# Fitting a minibinder to a sheet of a nucleoside phosphorylase

A protein sheet poses a double chemical problem. Its edge presents backbone groups that need precisely placed hydrogen-bond partners, while its face mixes oily side chains with polar ones that are costly to bury. Here the sheet belonged to pyrimidine/purine nucleoside phosphorylase from Leptonema illini, and the binder was a 91-residue minibinder.

Target sequence: MEHFDNVRLVPKANIYDGGKCVSHTFYSEDWKKKTAGVMFPATHHFNTEEPERMDVIEGQCRVRLAGETDWKEYQKGEFFDVPGHSSFDIEIIETMHYICHFG

Starting binder: GKQFYFSFFDDDDNEVVIHIASDEDNPTIFAVFVFVFKPDGTVSLYHGIATKEELREGSAFDFSFSGDLDFDADFDDFLEIFDKLFDDDDE

Computed backbone of the complex, before any changes:
Amino acid sequence: MEHFDNVRLVPKANIYDGGKCVSHTFYSEDWKKKTAGVMFPATHHFNTEEPERMDVIEGQCRVRLAGETDWKEYQKGEFFDVPGHSSFDIEIIETMHYICHFG
Amino acid sequence: GKQFYFSFFDDDDNEVVIHIASDEDNPTIFAVFVFVFKPDGTVSLYHGIATKEELREGSAFDFSFSGDLDFDADFDDFLEIFDKLFDDDDE
């Protein structure tokens, strides 16, 4: 389990793809936007507006960024960056617990 | 997937809200979110994943008990609702 103290929490959950991705948005003390989330085994496609960093806390995935043909695998303790105004495909191999940082 | 919310006030007047989400294809793995709203207006967020067994045994919540939270008094109420929503033995 991860924890964050003194956050500004958005109470409504973000639920995508029939509940295969569930997250909550919060803002840290420095007003930076984050989501705390879980992705269950499935393949997802996400579009980005701001740049995003995905910290993998538990689980395993593989990611293919827009314009790339190869997938890269990521697991506990690793991260990947996605450019703003772009997209990525993500396949969840083991249920993934993550933090997403925006901006 | 199914969504489950449970809330209570602990002995220090913190409001504790638990959000649990299931994977419909593997109902033994759950997303877990715990919100702690303190009387001074500050909020803490805990999140992760847990197995069904960890939730039923209460070990999924050991991180929240390292501080001032007292979940034991409400745990039976939590389990009663959780079992109604996620217990596959009842078909």

Every structure and every shift in binding came from computation, and none was checked by experiment.

At the start, the binder's fourth strand ran along the target's N-terminal stretch, pairing backbones through binder Val43, Leu45 and His47. Its third strand laid Ala31, Phe33 and Phe35 against the target's sheet, and a loop offered Asp23 and Asp25 to target Lys20. A script chose the edits, building each mutant on the best design so far, which we will call the template.

## F33V/A60L

The mutant F33V/A60L scored about level with the template and was not kept. Binder Phe33 had covered target Val22, His24 and Gly37, whereas the smaller valine reached only His24. Leu60, in a binder loop, settled against target Met1 as binder Phe63 let go of it.

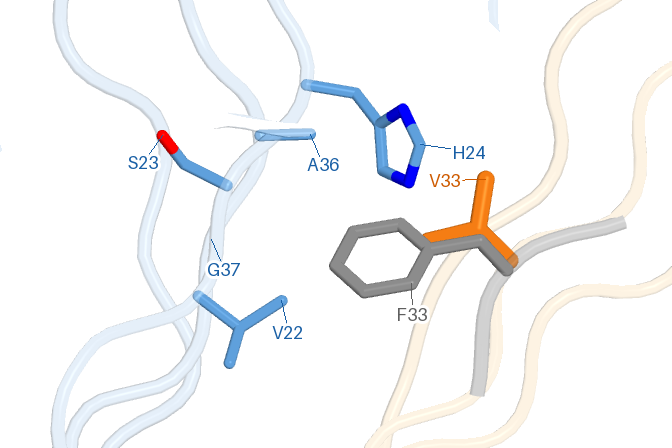
F33V near target Val22, His24 and Gly37, with the old side chain gray, the new one orange and target residues blue. Each close-up shows one of several predicted models, with close polar atoms joined by dashes; the discussion ignores those that don't recur across predictions.

## D23F/F63V

With D23F/F63V, predicted affinity hardly moved. Both binder aspartates lost their salt bridges to target Lys20, but the new Phe23 lay across target Gly18, Gly19, Lys20 and Phe40, perhaps replacing charge attraction with packing. In another binder loop, Val63 only grazed target Met1. The template stayed.

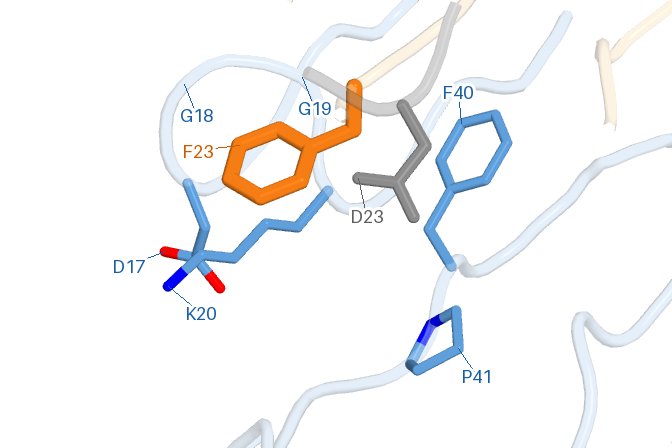
D23F beside target Gly18, Gly19, Lys20 and Phe40.

## D25Q/S44L

D25Q/S44L was predicted to leave binding much the same, and was set aside. Binder Gln25 offered target Lys20 a hydrogen bond in place of a salt bridge. On the fourth strand, binder Leu44 lacked serine's hydroxyl, so it rested against target Asp5 without hydrogen bonding to it.

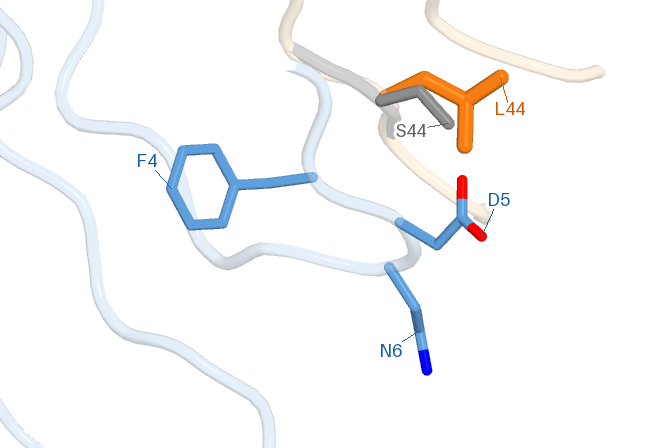
S44L alongside target Phe4, Asp5 and Asn6.

## F33S/L45S

The modelled interface deteriorated sharply with F33S/L45S. In the template, binder Phe33 covered target Val22, His24 and Gly37, and binder Leu45 met target Phe26. The mutant could not be placed reliably, so we have no new contacts to inspect. Small polar serines plausibly removed too much hydrophobic surface, though neither edit was tested alone.

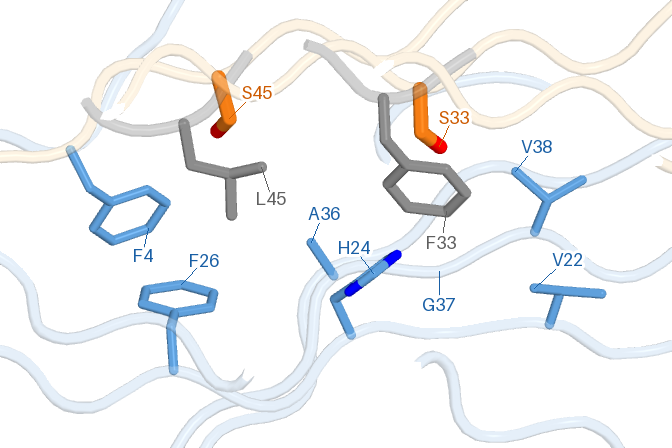
L45S and F33S with target Phe4, Val22, His24 and Phe26.

## F33N/F37Y

F33N/F37Y scored close to the template and did not replace it. On the binder's third strand, Asn33 gave up the ring's packing and merely brushed target His24, while Tyr37 stayed at the fringe near target Leu9. Since position 33 tolerated a small polar residue here, L45S became the likelier cause of the previous loss.

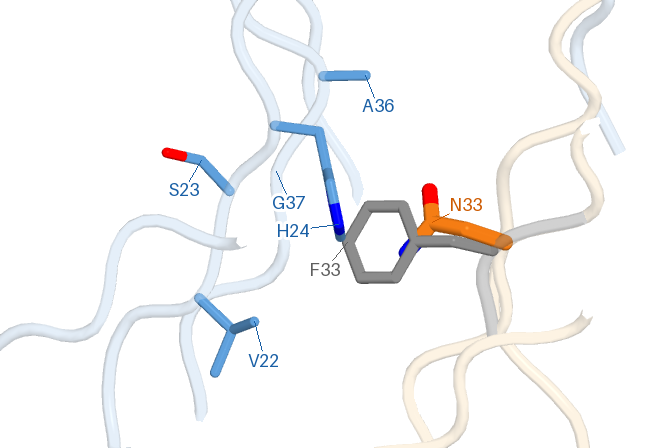
F33N facing target Val22, His24 and Gly37.

## V43F/H47L

Predicted affinity decreased steeply for V43F/H47L. Binder Phe43 still touched target Val7 and Leu9, and binder Leu47 found target Ala36, Gly37, Val38 and His97. What vanished was hydrogen bonding: from the binder backbone at 43 to target Asn6 and Val7, and from position 47 to target Glu2 and His97. Packing apparently could not make up for a loosened strand pairing, whichever edit loosened it.

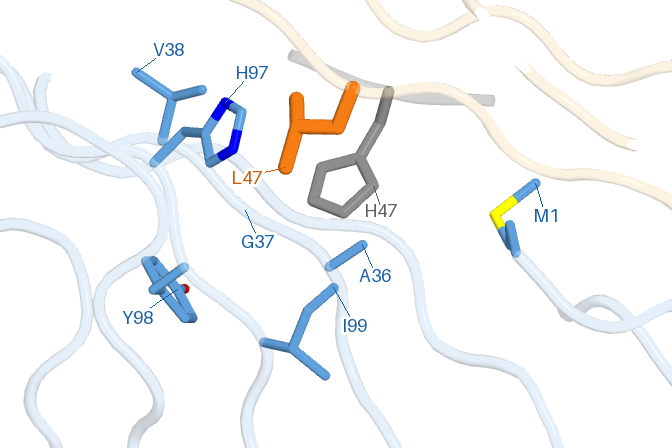
H47L among target Ala36, Gly37, Val38 and His97.

## D23E/F30P

D23E/F30P scored far below the template. Binder Glu23 stayed on target Phe40, but the salt bridges to target Lys20 disappeared and binder Ile29 left target Thr95. Those bridges had been dispensable in the D23F mutant, so suspicion fell on F30P. Binder Phe30 had scarcely met the target, but proline lacks an amide hydrogen and may have distorted the third strand.

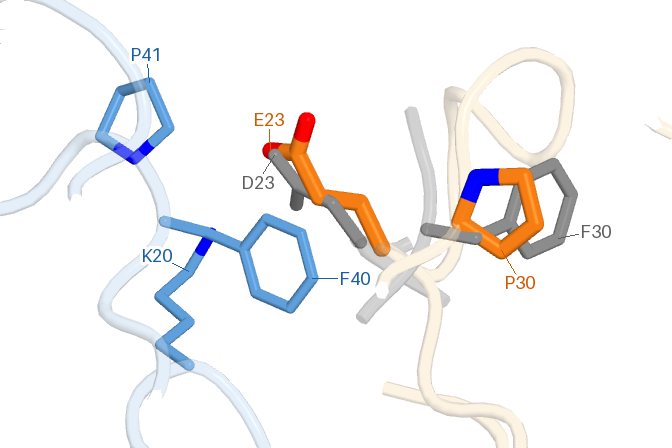
D23E and F30P near target Lys20, Phe40 and Pro41.

## V43L/F63Y

The modelled interface held steady with V43L/F63Y, and the template remained. Binder Leu43 preserved the packing against target Val7 and Leu9 and, unlike the earlier phenylalanine, the backbone bonds to Asn6 and Val7. Binder Tyr63 drifted off target Met1, which binder Tyr46 picked up.

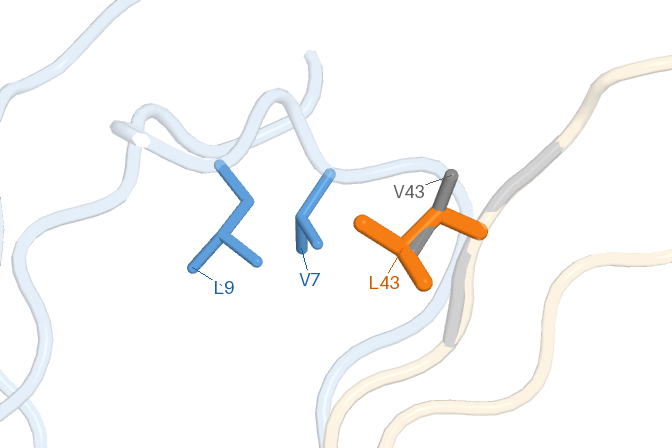
V43L next to target Val7 and Leu9.

## A31V/S44W

A31V/S44W was predicted to weaken binding. Binder Val31 still met target Val38, and binder Trp44 traded a hydrogen bond for packing against target Asp5, as leucine had done harmlessly. Elsewhere, binder Ile29 and Ile49 lost target Thr95 and Glu58, respectively. Extra bulk at either edited position may have shifted the fit between the sheets.

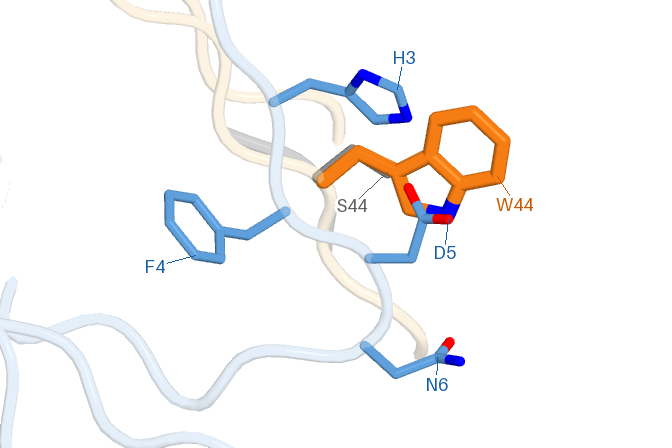
S44W beside target His3, Phe4, Asp5 and Asn6.

## A31N/F35I

A large decrease in predicted affinity followed A31N/F35I. On the third strand, binder Ala31 had faced target Val38, and binder Phe35 had spanned target Leu9 and His24. No dependable arrangement emerged for the mutant. Pressing a polar amide against a valine could be costly, but that remained an inference.

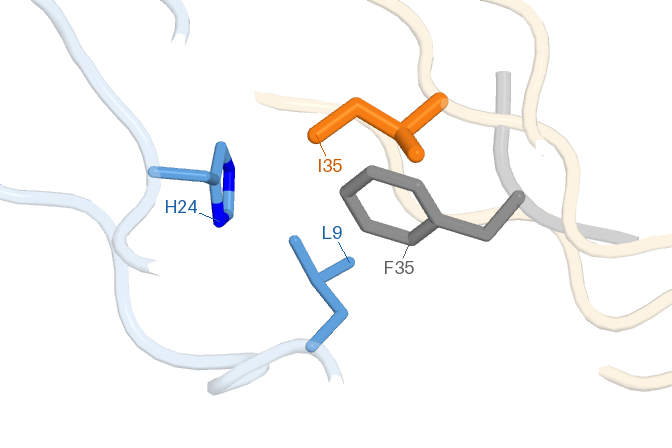
F35I with target Leu9 and His24.

## F35K/Y46F

F35K/Y46F made little difference to predicted affinity and was not carried forward. Binder Lys35 maintained contact with target Leu9 and His24, presumably through its long hydrocarbon stem. On the fourth strand, binder Phe46 held target His3 without tyrosine's hydroxyl and also reached Met1.

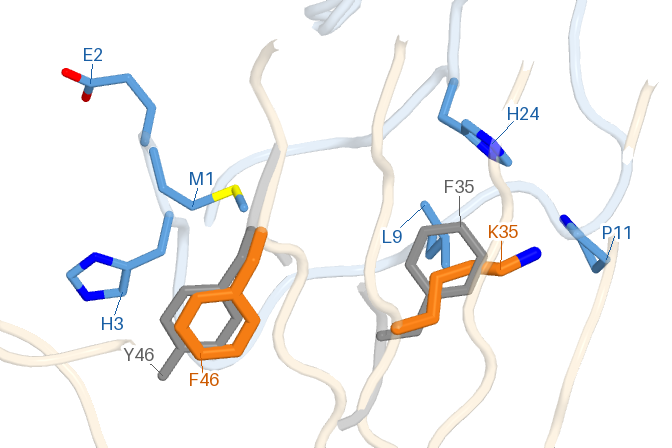
F35K and Y46F near target Met1, His3, Leu9 and His24.

## S44K/I49H

S44K/I49H scored on a par with the template, which stayed. Binder Lys44 leaned on target Asp5 without forming a salt bridge. Further along that strand, binder His49 gave up target Val38 and hydrogen bonded to target His97, while binder His47 lost its own bonds to that residue. The gain and loss may have cancelled.

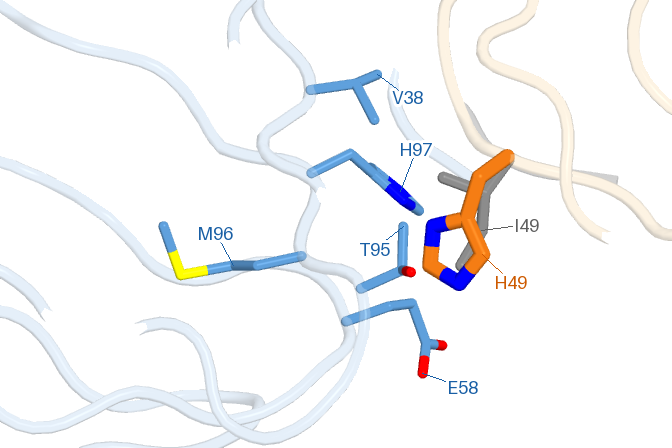
I49H among target Val38, Glu58, Thr95 and His97.

## D25A/H47F

Predicted binding was essentially unchanged by D25A/H47F, and neither edit was kept. Binder Ala25 could no longer form a salt bridge with target Lys20. Binder Phe47 lost histidine's side-chain bond to target His97 but packed more widely, adding target Glu2, Phe4 and Tyr98. Unlike leucine at this position, it retained the backbone pairing with Glu2.

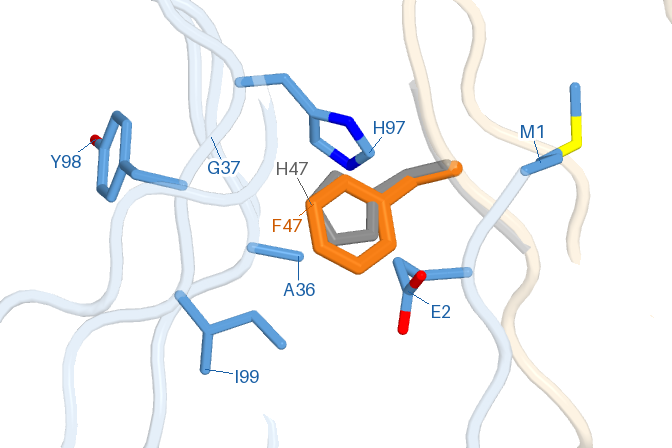
H47F amid target Glu2, Ala36, His97, Tyr98 and Ile99.

## G1T/L45R

G1T/L45R was predicted to weaken binding greatly. Binder Gly1 had bonded to the backbone of target Gly18, while binder Leu45 paired with target Phe4 and rested on Phe26. The mutant gave no trustworthy complex. A charge in that aromatic neighbourhood seemed a likely cause, echoing the polar L45S, although G1T could have contributed.

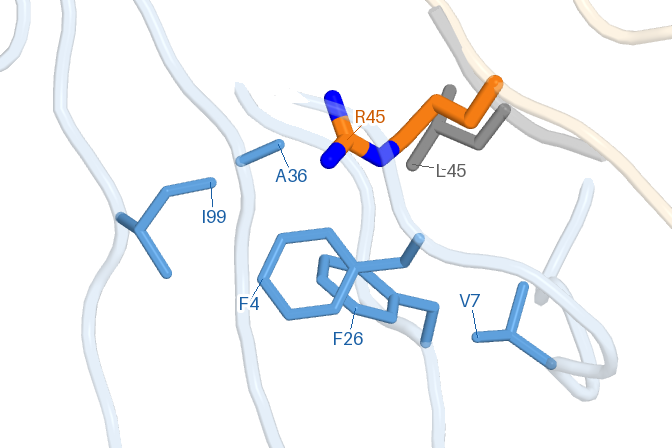
L45R near target Phe4, Val7, Phe26 and Ile99.

## A60V/I81E

The modelled interface improved with A60V/I81E, and this mutant became the template. Binder Val60, like the alanine before it, only skimmed target Met1, and position 81 in the binder's second helix made no lasting target contact in either form. Binder His47 gained packing against target Glu2 and Phe4 but lost a backbone bond to His97. These contacts did not clearly explain the gain.

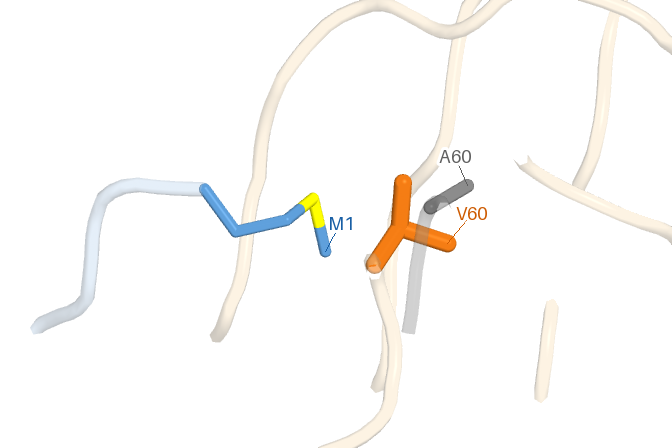
A60V close to target Met1.

## H47S/S64I

Predicted affinity increased with H47S/S64I, so both edits joined A60V/I81E in the template. Binder Ser47 shed most of histidine's packing, yet kept the backbone pairing with target Glu2 and a hydrogen bond to target His97. This suggested that a ring was unnecessary while the strands stayed paired. Loop position 64 of the binder had no persistent target contact before or after, and neither edit could be credited alone.

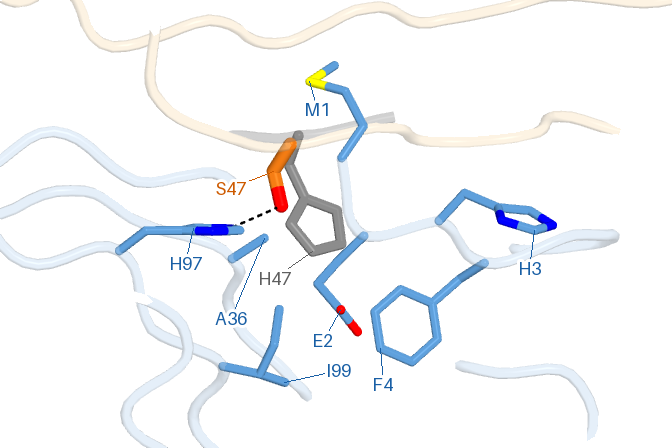
H47S with target Glu2, Phe4, Ala36, His97 and Ile99.

## N26Q/F35I

N26Q/F35I scored about the same as the new template and was dropped. In a binder loop, Gln26 rested on target Pro41 just as asparagine had. Binder Ile35 held target Leu9 but lost His24, which binder Leu45 now touched. This tolerance pointed to A31N in the earlier A31N/F35I loss, although the template had since changed.

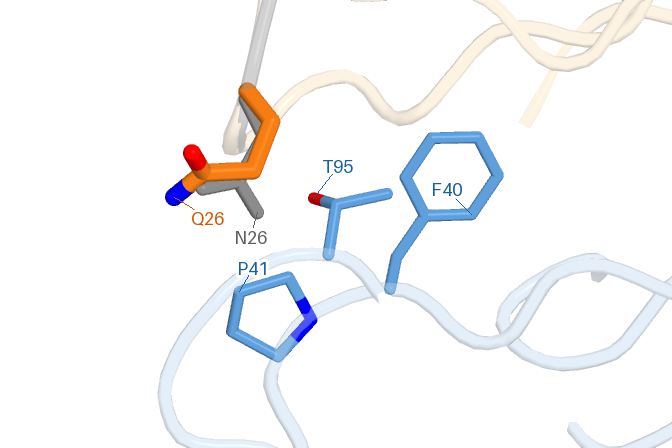
N26Q beside target Phe40, Pro41 and Thr95.

## F37Y/T42N

With F37Y/T42N, the modelled interface neither improved nor deteriorated appreciably, and the template stood. Binder Tyr37 eased away from target Leu9, while Asn42, on the binder's fourth strand, made fuller contact with target Asn6 than threonine had. It looked like an even trade at the rim.

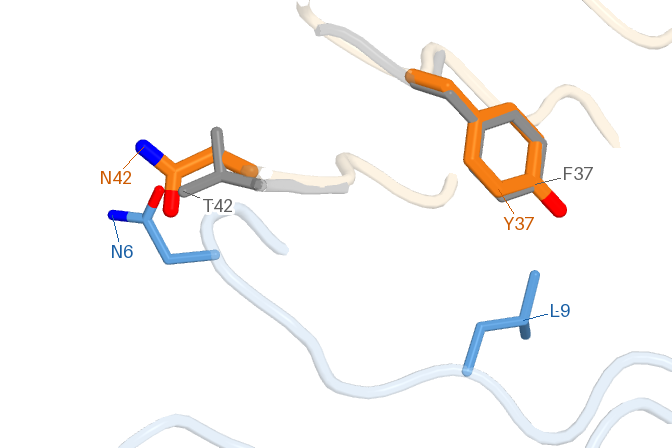
T42N and F37Y near target Asn6 and Leu9.

## H47S/A60V/S64I/I81E and what the predictions favored

The best design overall carried H47S/A60V/S64I/I81E. It scored far above the start, and its interface was predicted with confidence.

Final binder: GKQFYFSFFDDDDNEVVIHIASDEDNPTIFAVFVFVFKPDGTVSLYSGIATKEELREGSVFDFIFSGDLDFDADFDDFLEEFDKLFDDDDE

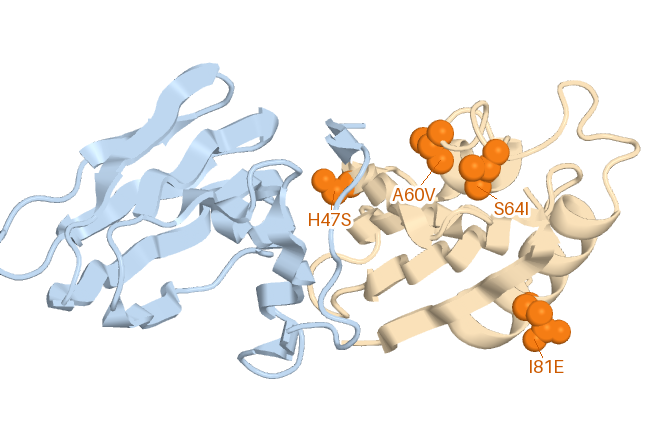
The whole final complex, with the target pale blue, the binder pale orange and the side chains changed by H47S/A60V/S64I/I81E as orange spheres.

So what did this target want? Because edits came in pairs, the lessons for single positions were inferences. The predictions favored a well-paired strand, with the binder backbone at 43, 45 and 47 bonded to target Asn6 and Val7, Phe4, and Glu2, respectively. Valine or leucine suited position 43, and leucine suited 45, against target Phe26. Serine, histidine and phenylalanine all preserved the pairing at 47, with serine bonding to target His97 in the best design.

On the sheet face, the predictions favored a small alanine at binder position 31, opposite target Val38. Binder positions 33 and 35 accepted varied side chains, and the salt bridges to target Lys20 were replaceable. Binder Val60, Ile64 and Glu81 accompanied the gains despite little or no target contact. The changes to avoid, by these predictions, were polar or charged residues at binder position 45, larger residues at 31, proline within the third strand, and combinations such as V43F/H47L that kept packing but gave up backbone hydrogen bonds.